# Fitting a minibinder to a plant DRBM domain

A proline sits on a loop of the target, offering a small, rigid, nonpolar ring to anything that lands nearby. The target is a DRBM domain-containing protein from Trifolieae, possibly just one domain of it, and the binder is a 93-residue miniprotein. All structures and binding effects here are predictions from computer models, not measurements.

Target: MYKAQLQELCQRQMWNLPKYSTQQNGGLPHNPSFKASVVVNGVTFITSDAFKTTKEAQNQAALVAFTNLSSSPPSGTLSLHVFALFP

Starting binder: SYIEAAVIALMDEVLRERGKDLNKVRYTPQFDKKERTLIIWGEYKDDEDPTGAYNTIAIAEAKLDGGKMTEVAIYYEQDNGDWEEVLRLENLQ

In silico complex, binder last:
């Protein structure tokens, strides 16, 4: 889901498509653990959590990137107000 | 190596049975000298991903003793994100 949204953002901005990378994060072959990163416009976004599949890890990296790159300046102060008050 | 090729052939069969296009598969071997274990990561390029990303869908673990493969197991990703053992061969050579 978020991989498609991030791609659409890159296309609108005329940036190269997102480039994903995955890393094994410990685990065993029968219960593996993965993290992912994505590079967008020269900026690297990394998952803080580990996931059971590379697909989940990539989708989370896309969410992190999309959220950070699509954030508006604080004309959305109300939204920041709500997020900041409830950690 | 002969052992890597043998494990890859087993992984090819597992993937083919599951309808995967072997031209979109890449294998990355990893050898752990301390555990005497060959791990092969089977990655697949999903047609629905326009970024061209590869995802790990199968993992093989082969135990070695005296330069010979004694056992191999292959794990495959299920739809719910769990990993299932789909092949195990023991007491080899």
């Amino acid at each position: 889901m978020y991989k498609a949204q991030l791609q659409e953002l890159c296309q609108r901005q005329m940036w190269n498509l997102p480039k994903y990378s995955t890393q094994q994060n410990g685990g065993l072959p029968h219960n593996p653990s993965f993290k992912a990163s994505v590079v967008v416009n020269g900026v690297t976004f990394i998952t803080s959590d580990a996931f059971k599949t590379t697909k989940e890890a990539q989708n989370q990296a896309a969410l992190v990137a999309f959220t950070n790159l699509s954030s508006s300046p604080p004309s959305g102060t109300l939204s920041l107000h709500v997020f900041a008050l409830f950690p | 190596s002969y052992i890597e090729a043998a494990v890859i052939a087993l992984m090819d069969e597992v993937l083919r049975e599951r309808g995967k296009d072997l031209n979109k598969v890449r294998y990355t071997p990893q050898f752990d000298k301390k555990e005497r274990t060959l791990i092969i990561w089977g990655e697949y390029k999903d047609d629905e991903d326009p970024t061209g990303a590869y995802n790990t869908i199968a993992i093989a673990e082969a135990k070695l003793d005296g330069g010979k493969m004694t056992e191999v197991a292959i794990y495959y990703e299920q739809d719910n994100g769990d990993w299932e053992e789909v092949l195990r061969l023991e007491n080899l050579q």

That proline is target Pro29. Every swap is made in the binder, and each mutant is built from the best design so far and compared with it.

## Arginine in place of Glu61, tyrosine in place of Glu77

Q: Binder Glu61 touches target Pro29, and Glu77 touches target Thr53. Do these swaps strengthen or weaken the predicted complex?

A: They weaken it greatly, leaving no reliable binding pose. Losing two acids may hurt near the target's lysines, but neither swap can be blamed individually.

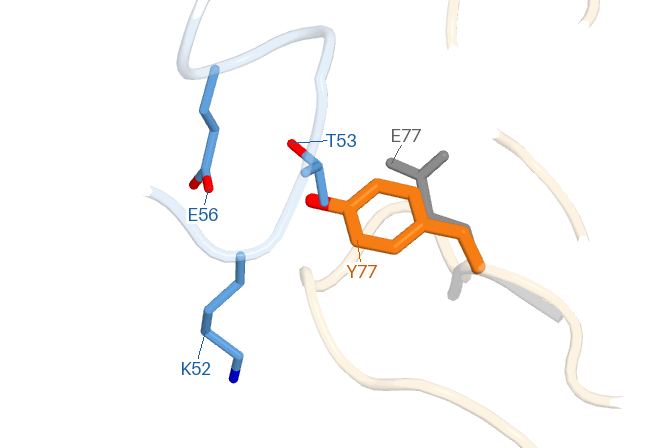
Tyrosine in place of Glu77, laid onto the earlier pose near target Lys52, Thr53 and Glu56, with the old side chain gray, the new one orange and target residues blue. Throughout, dashed lines are the polar contacts of just the one model drawn; only those that persist from model to model count as bonds in the text.

## Glycine in place of Ala53, lysine in place of Glu61

Q: Binder Ala53 rests against target Tyr20, and Glu61 against Pro29. Does this mutant improve predicted binding?

A: No, it declines sharply, and the binder cannot be placed with confidence. The missing methyl group or the reversed charge could be responsible.

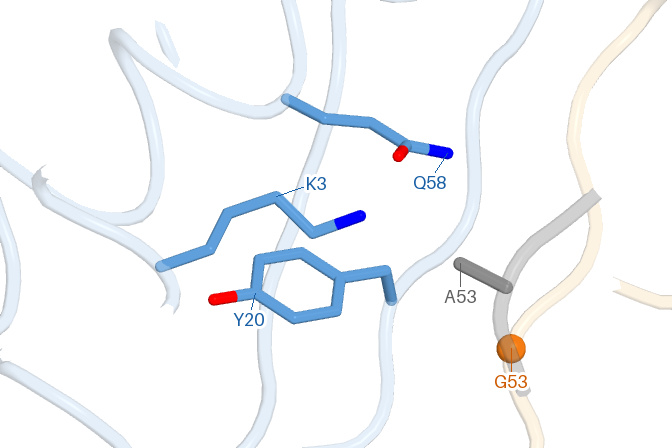
Glycine in place of Ala53, with target Lys3, Tyr20 and Gln58.

## Leucine in place of Pro50

Q: Binder Pro50, in a loop, touches target Gln7. What affinity change is expected?

A: An increase. Leucine also touches Gln7, so the contacts don't explain the gain, though removing proline may let the loop settle better. This becomes the best design so far.

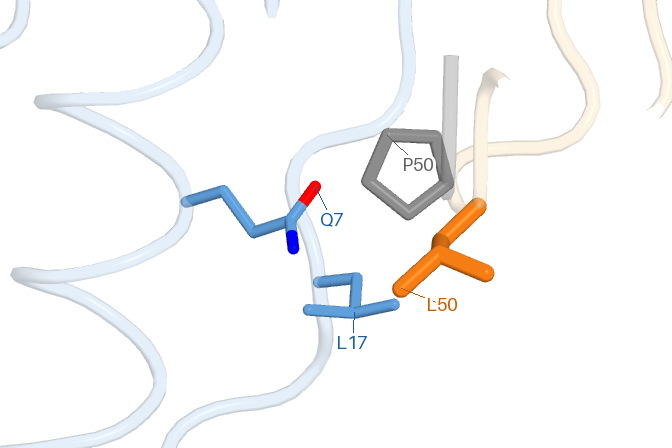
Leucine in place of Pro50, with target Gln7 and Leu17.

## Histidine in place of Glu77

Q: Binder Glu77 lies against target Thr53. Is histidine predicted to improve, impair or maintain binding?

A: It likely impairs it severely, and no dependable pose emerges. Thr53 lies between target Lys52 and Lys55 in sequence, so this spot probably prefers a negative charge.

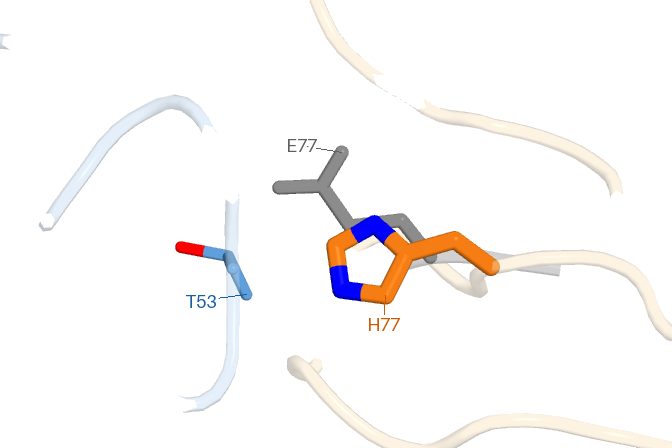
Histidine in place of Glu77, with target Thr53.

## Glutamate in place of Ile39, glycine in place of Glu61

Q: Both old residues touch target Pro29 from neighboring binder strands. Do the swaps reduce predicted affinity?

A: No, they raise it. Glu39 still meets Pro29, Gly61 only grazes it, and binder Trp41 now reaches target Pro32. Less bulk may let the target loop sit closer, though the credit belongs to the pair. Both swaps are carried forward.

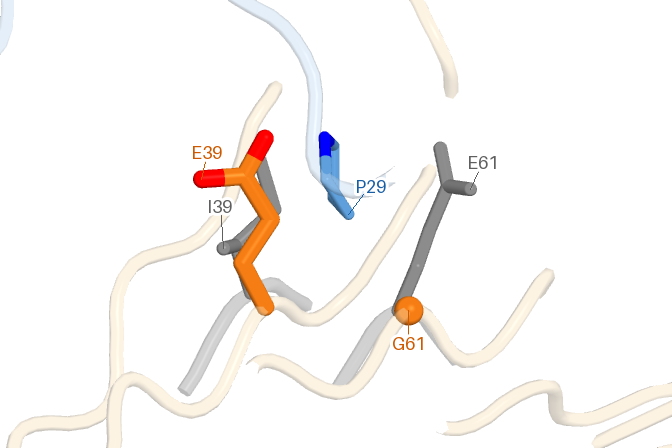
Glutamate in place of Ile39 and glycine in place of Glu61, with target Pro29.

## Histidine in place of Tyr54

Q: Binder Tyr54 hydrogen-bonds to target Gln58 through its backbone. Does histidine strengthen or weaken the modelled complex?

A: It weakens it substantially. That bond survives, and binder Asn55 gains one to the backbone of target Lys55, but Ala53 loses target Tyr20. A larger ring may help shape this binder loop.

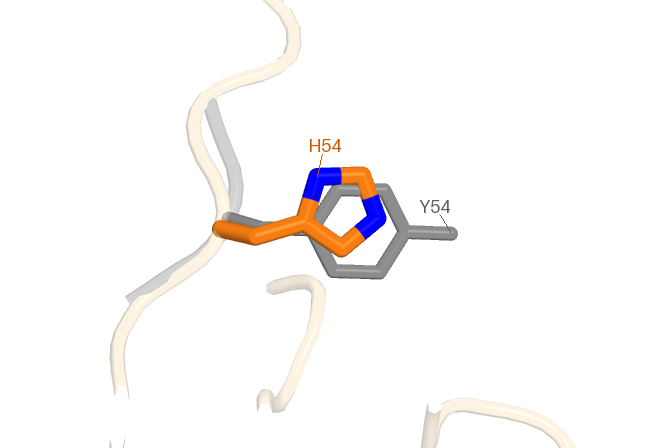
Histidine in place of Tyr54, with no target residue close enough to draw.

## Tyrosine in place of Trp41

Q: Binder Trp41 covers target Gln24, Pro32 and Phe34. Is binding predicted to improve with tyrosine?

A: No, it is on a par. Tyrosine keeps Gln24 and Phe34 but misses Pro32. Binder Glu35 gains target Leu28, while binder Gln30 loses its hydrogen bond to Gln24. Another aromatic ring seems adequate, but Trp41 stays.

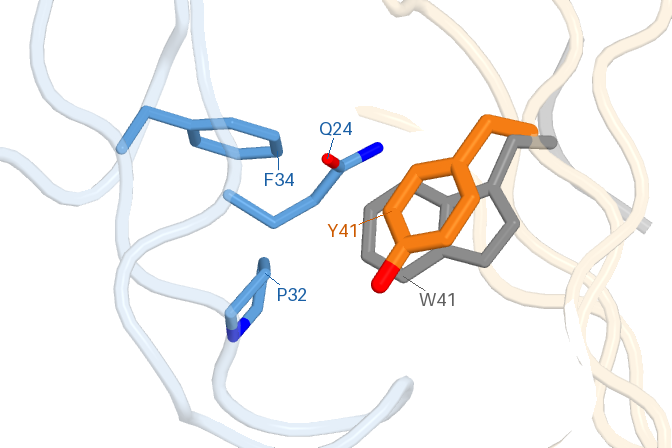
Tyrosine in place of Trp41, with target Gln24, Pro32 and Phe34.

## Leucine in place of Asp82, phenylalanine in place of Trp83

Q: Binder Asp82 forms a salt bridge with target Lys52, while Trp83 hydrogen-bonds to that lysine's backbone and touches Pro32. What is the expected affinity change?

A: A large decrease. The binder docks differently, with Leu82 against target Gln7, Leu17 and Pro18, and Phe83 against Lys3 and Ala4, its backbone bonded to Gln7. Neither new side chain can bond to Lys52, which probably unseats the original pose.

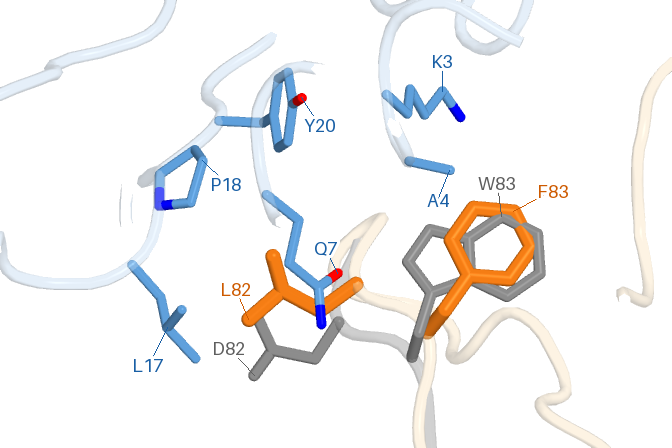
Leucine in place of Asp82 and phenylalanine in place of Trp83, with the old binder laid onto the new pose near target Lys3, Gln7, Leu17 and Pro18.

## Phenylalanine in place of Glu39

Q: Binder Glu39 touches target Pro29. Should we expect phenylalanine to improve, impair or maintain binding?

A: It likely impairs it badly. The ring meets Pro29, but binder Trp41 loses target Pro32 and Gln30 loses its bond to target Gln24. The extra bulk may push the target loop away.

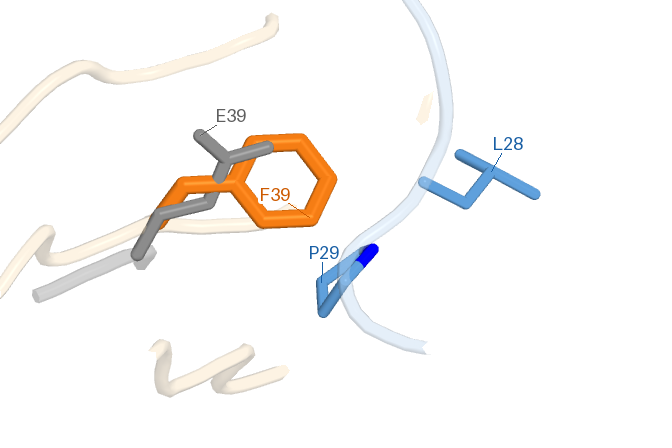
Phenylalanine in place of Glu39, with target Leu28 and Pro29.

## Tyrosine in place of Ile59, threonine in place of Glu77

Q: Binder Ile59 sits against target Pro29 and Pro32. Glu77 touches Thr53 and by now forms a salt bridge with target Lys55. Do these swaps reduce predicted affinity?

A: Yes, drastically, and the pose becomes uncertain. Tyrosine may crowd the prolines, and threonine cannot make the salt bridge.

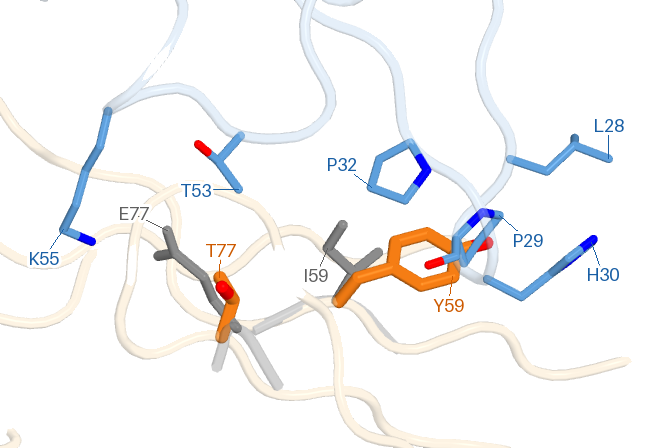
Tyrosine in place of Ile59 and threonine in place of Glu77, laid onto the earlier pose near target Pro29, Pro32, Thr53 and Lys55.

## Glutamine in place of Lys45, tryptophan in place of Tyr54

Q: Binder Lys45 has no lasting target contact, and Tyr54 bonds to target Gln58 through its backbone. Is the predicted complex stronger or weaker after these swaps?

A: Stronger. Gln45 also stays clear of the target and Trp54 keeps the backbone bond, so the contacts offer no explanation. The bigger ring might brace the loop, or shedding a positive charge might help. Both swaps join the best design so far.

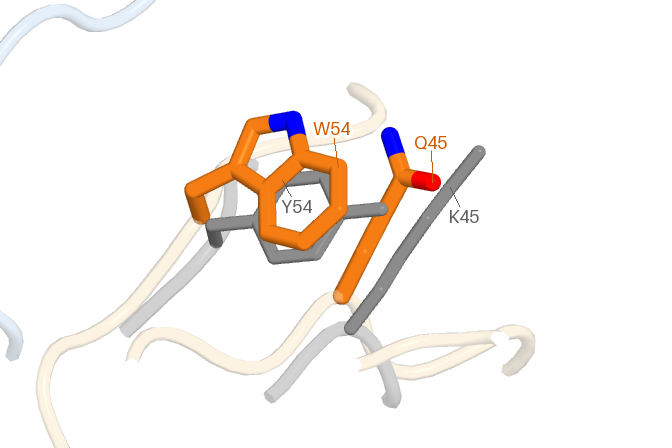
Glutamine in place of Lys45 and tryptophan in place of Tyr54, with no target residue close enough to draw.

## Serine in place of Trp41, isoleucine in place of Thr56

Q: Binder Trp41 spans target Gln24, Pro32 and Phe34. Thr56 touches Phe34 and bonds through its backbone to target Thr54. Does predicted binding improve?

A: No, it declines steeply. Ile56 keeps those contacts and also leans on Thr54, but Ser41 only brushes Gln24, and binder Gln30 loses its bond there. The missing ring is the likelier cause.

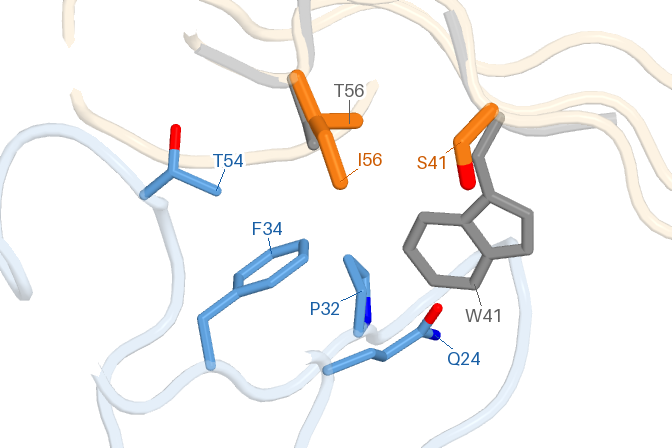
Serine in place of Trp41 and isoleucine in place of Thr56, with target Gln24, Pro32, Phe34 and Thr54.

## Proline in place of Glu39, tyrosine in place of Trp83

Q: Binder Glu39 touches target Pro29, while Trp83 touches Pro32 and bonds to the backbone of Lys52. How is affinity expected to change?

A: It decreases. Pro39 hardly reaches Pro29, and Tyr83 keeps Pro32 but loses the hydrogen bond. Binder Glu77 also loses its salt bridge to target Lys55. Either swap could contribute, as proline generally suits strands poorly.

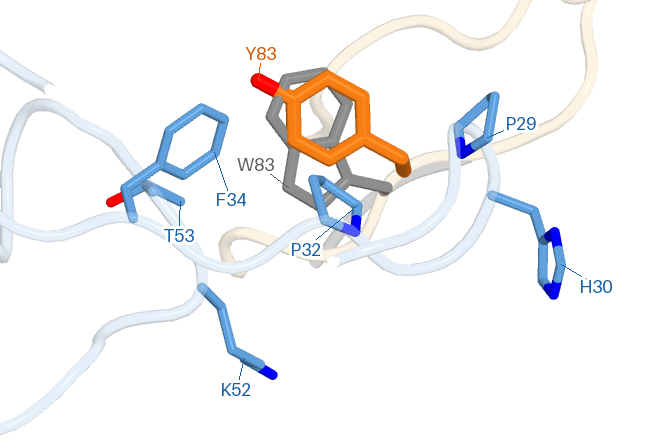
Tyrosine in place of Trp83, with target Pro32, Phe34 and Lys52.

## Glycine in place of Ala53, leucine in place of Ala60

Q: Binder Ala53 touches target Tyr20, and Ala60 just skims Pro29. Is this pair predicted to improve, impair or maintain binding?

A: It likely impairs it heavily. Gly53 loses Tyr20, and Leu60 still only skims Pro29. Both Gly53 mutants fare badly, suggesting that the methyl group matters, though each carries another swap.

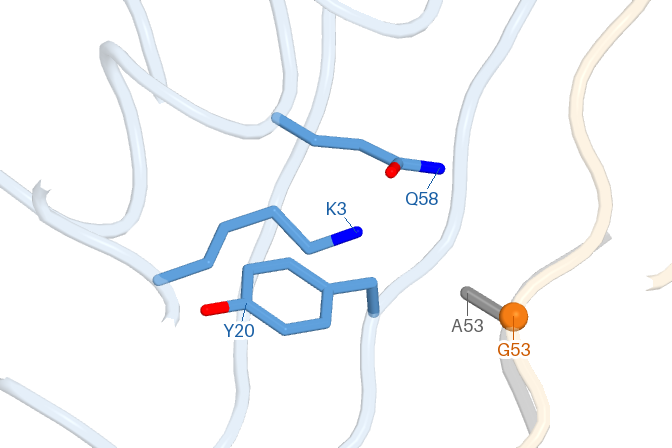
Glycine in place of Ala53, with target Lys3, Tyr20 and Gln58.

## Tyrosine in place of Ile59

Q: Binder Ile59 nestles against target Pro29 and Pro32. Does tyrosine alone reduce predicted affinity?

A: Yes, greatly, and no trustworthy pose remains. The swap does harm even with Glu77 intact, probably because the ring is too big for the space by the prolines.

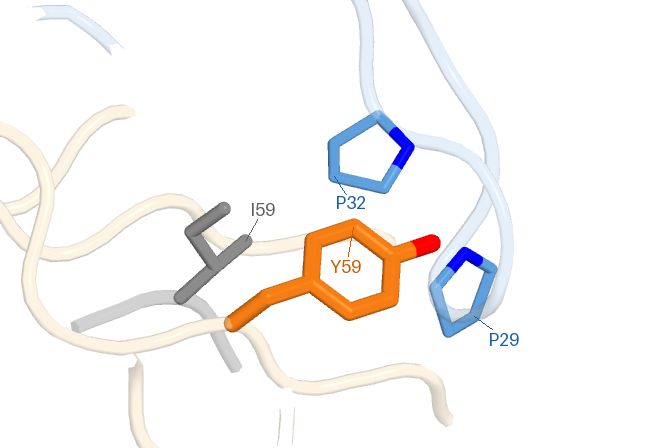
Tyrosine in place of Ile59, with target Pro29 and Pro32.

## Leucine in place of Trp41

Q: Binder Trp41 lies across target Gln24, Pro32 and Phe34. Does leucine strengthen or weaken the computed complex?

A: It weakens it greatly, and the binder's placement becomes unreliable. Since tyrosine is tolerated, this patch seems to need a broad, flat ring rather than just any hydrophobic group.

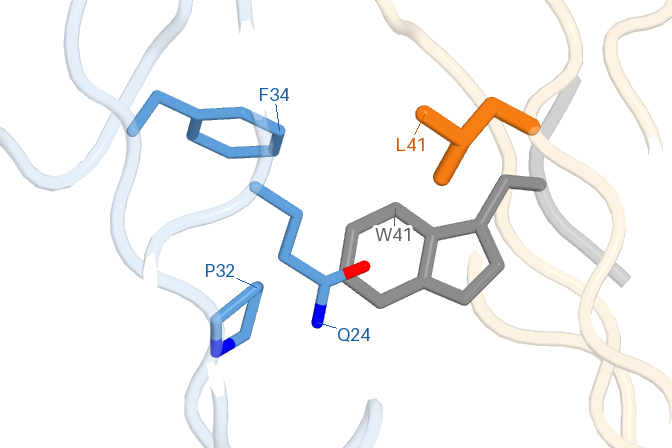
Leucine in place of Trp41, with target Gln24, Pro32 and Phe34.

## Tyrosine in place of Asn55, phenylalanine in place of Trp83

Q: Binder Asn55 hydrogen-bonds to target Thr54 and Gln58 and touches Lys55. Trp83 meets Pro32 and bonds to the backbone of Lys52. Is binding predicted to improve?

A: No, it declines. Tyr55 touches Lys55 and Gln58 but trades asparagine's bonds for one to target Lys3. Phe83 keeps only Pro32, and binder Glu77 loses Thr53 and Lys55. Lost polar contacts from either swap could explain the drop.

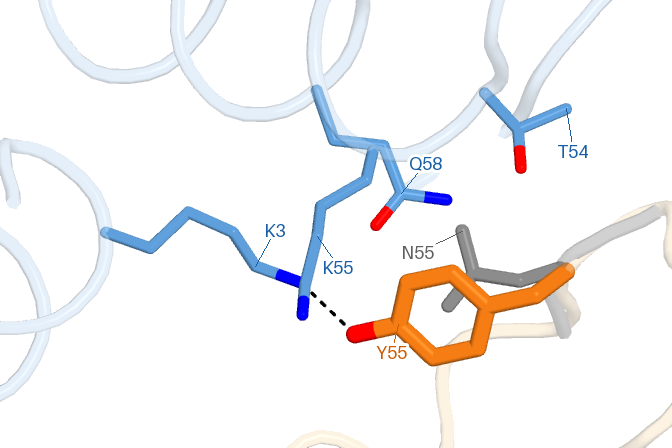
Tyrosine in place of Asn55, with target Lys3, Thr54, Lys55 and Gln58.

## Asparagine in place of Ile59, lysine in place of Gly61

Q: Binder Ile59 contacts target Pro29 and Pro32, while Gly61 only grazes Pro29. What affinity change is expected?

A: A large decrease, with no convincing pose. Asparagine puts a polar group against nonpolar rings, and lysine adds bulk and charge beside them. Either might be the cause.

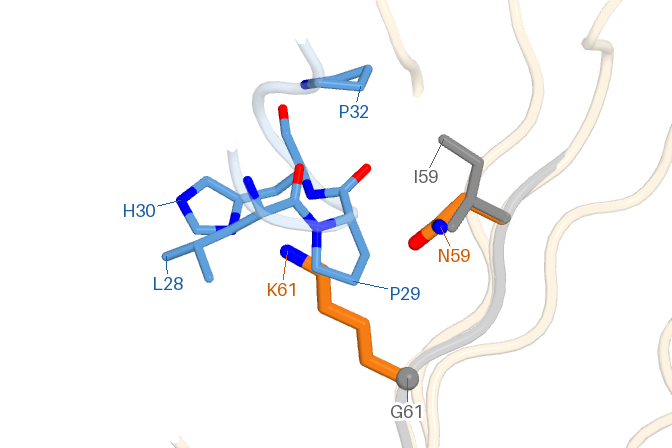
Asparagine in place of Ile59 and lysine in place of Gly61, laid onto the earlier pose near target Pro29, His30 and Pro32.

## Glutamate in place of Trp83

Q: Binder Trp83 rests on target Pro32 and bonds to the backbone of Lys52. Is glutamate predicted to improve, impair or maintain binding?

A: It likely impairs it severely, and the model cannot settle on a pose. Glutamate offers neither a ring for Pro32 nor tryptophan's hydrogen-bond donor, which probably outweighs any attraction to the lysine.

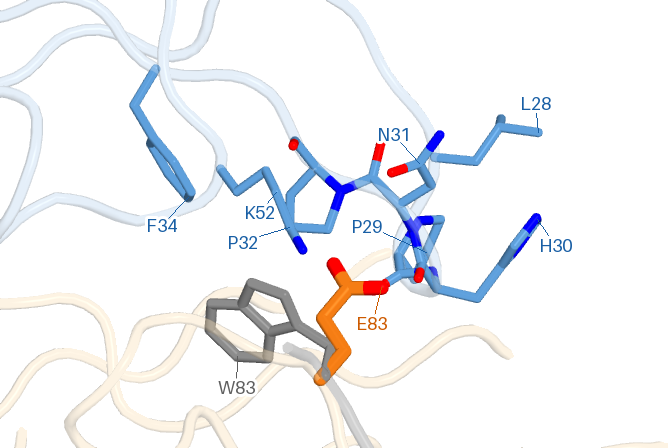
Glutamate in place of Trp83, laid onto the earlier pose near target Pro32, Phe34 and Lys52.

## What this target wants

The best design overall carries Glu39, Gln45, Leu50, Trp54 and Gly61. It is predicted to bind far better than the start, with a confidently modelled interface.

Final binder: SYIEAAVIALMDEVLRERGKDLNKVRYTPQFDKKERTLEIWGEYQDDEDLTGAWNTIAIAGAKLDGGKMTEVAIYYEQDNGDWEEVLRLENLQ

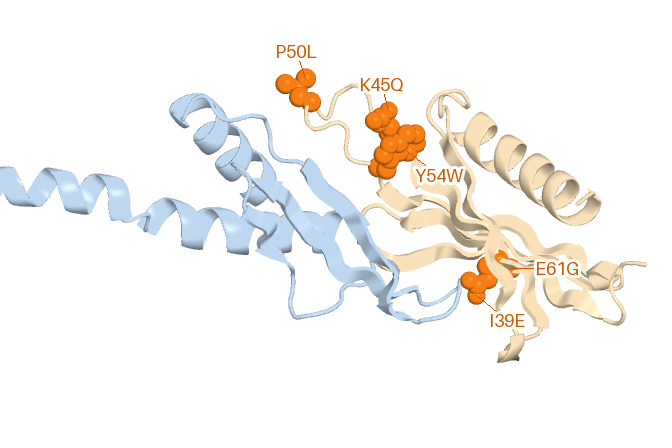
The final complex, with the target pale blue, the binder pale orange and side chains that differ from the start as orange spheres.

Around target Pro29, Pro32 and Phe34, the predictions favor a close fit: tryptophan or tyrosine at binder position 41, compact nonpolar isoleucine at 59, and tryptophan at 83, which also bonds to the backbone of Lys52. Glu39 and Gly61 are favored as a pair. Binder Tyr75 and Thr56 contact this patch too, though neither is tested alone.

The favored design meets target Lys3, Lys52 and Lys55 with binder Asp49, Asp82 and Glu77, respectively, and only Glu77 is tested by itself. It also keeps binder Asn55 bonded to target Thr54 and Gln58, Gln30 bonded to Gln24, and Ala53 against Tyr20. In the binder's loop, the predictions prefer leucine to proline at 50 and a large aromatic at 54.

They argue against bulky rings at 39 or 59, leucine at 41, histidine at 54, and giving up Glu77 or Trp83. Glycine at 53 and a positive charge at 61 also look risky, though both appear only in paired swaps.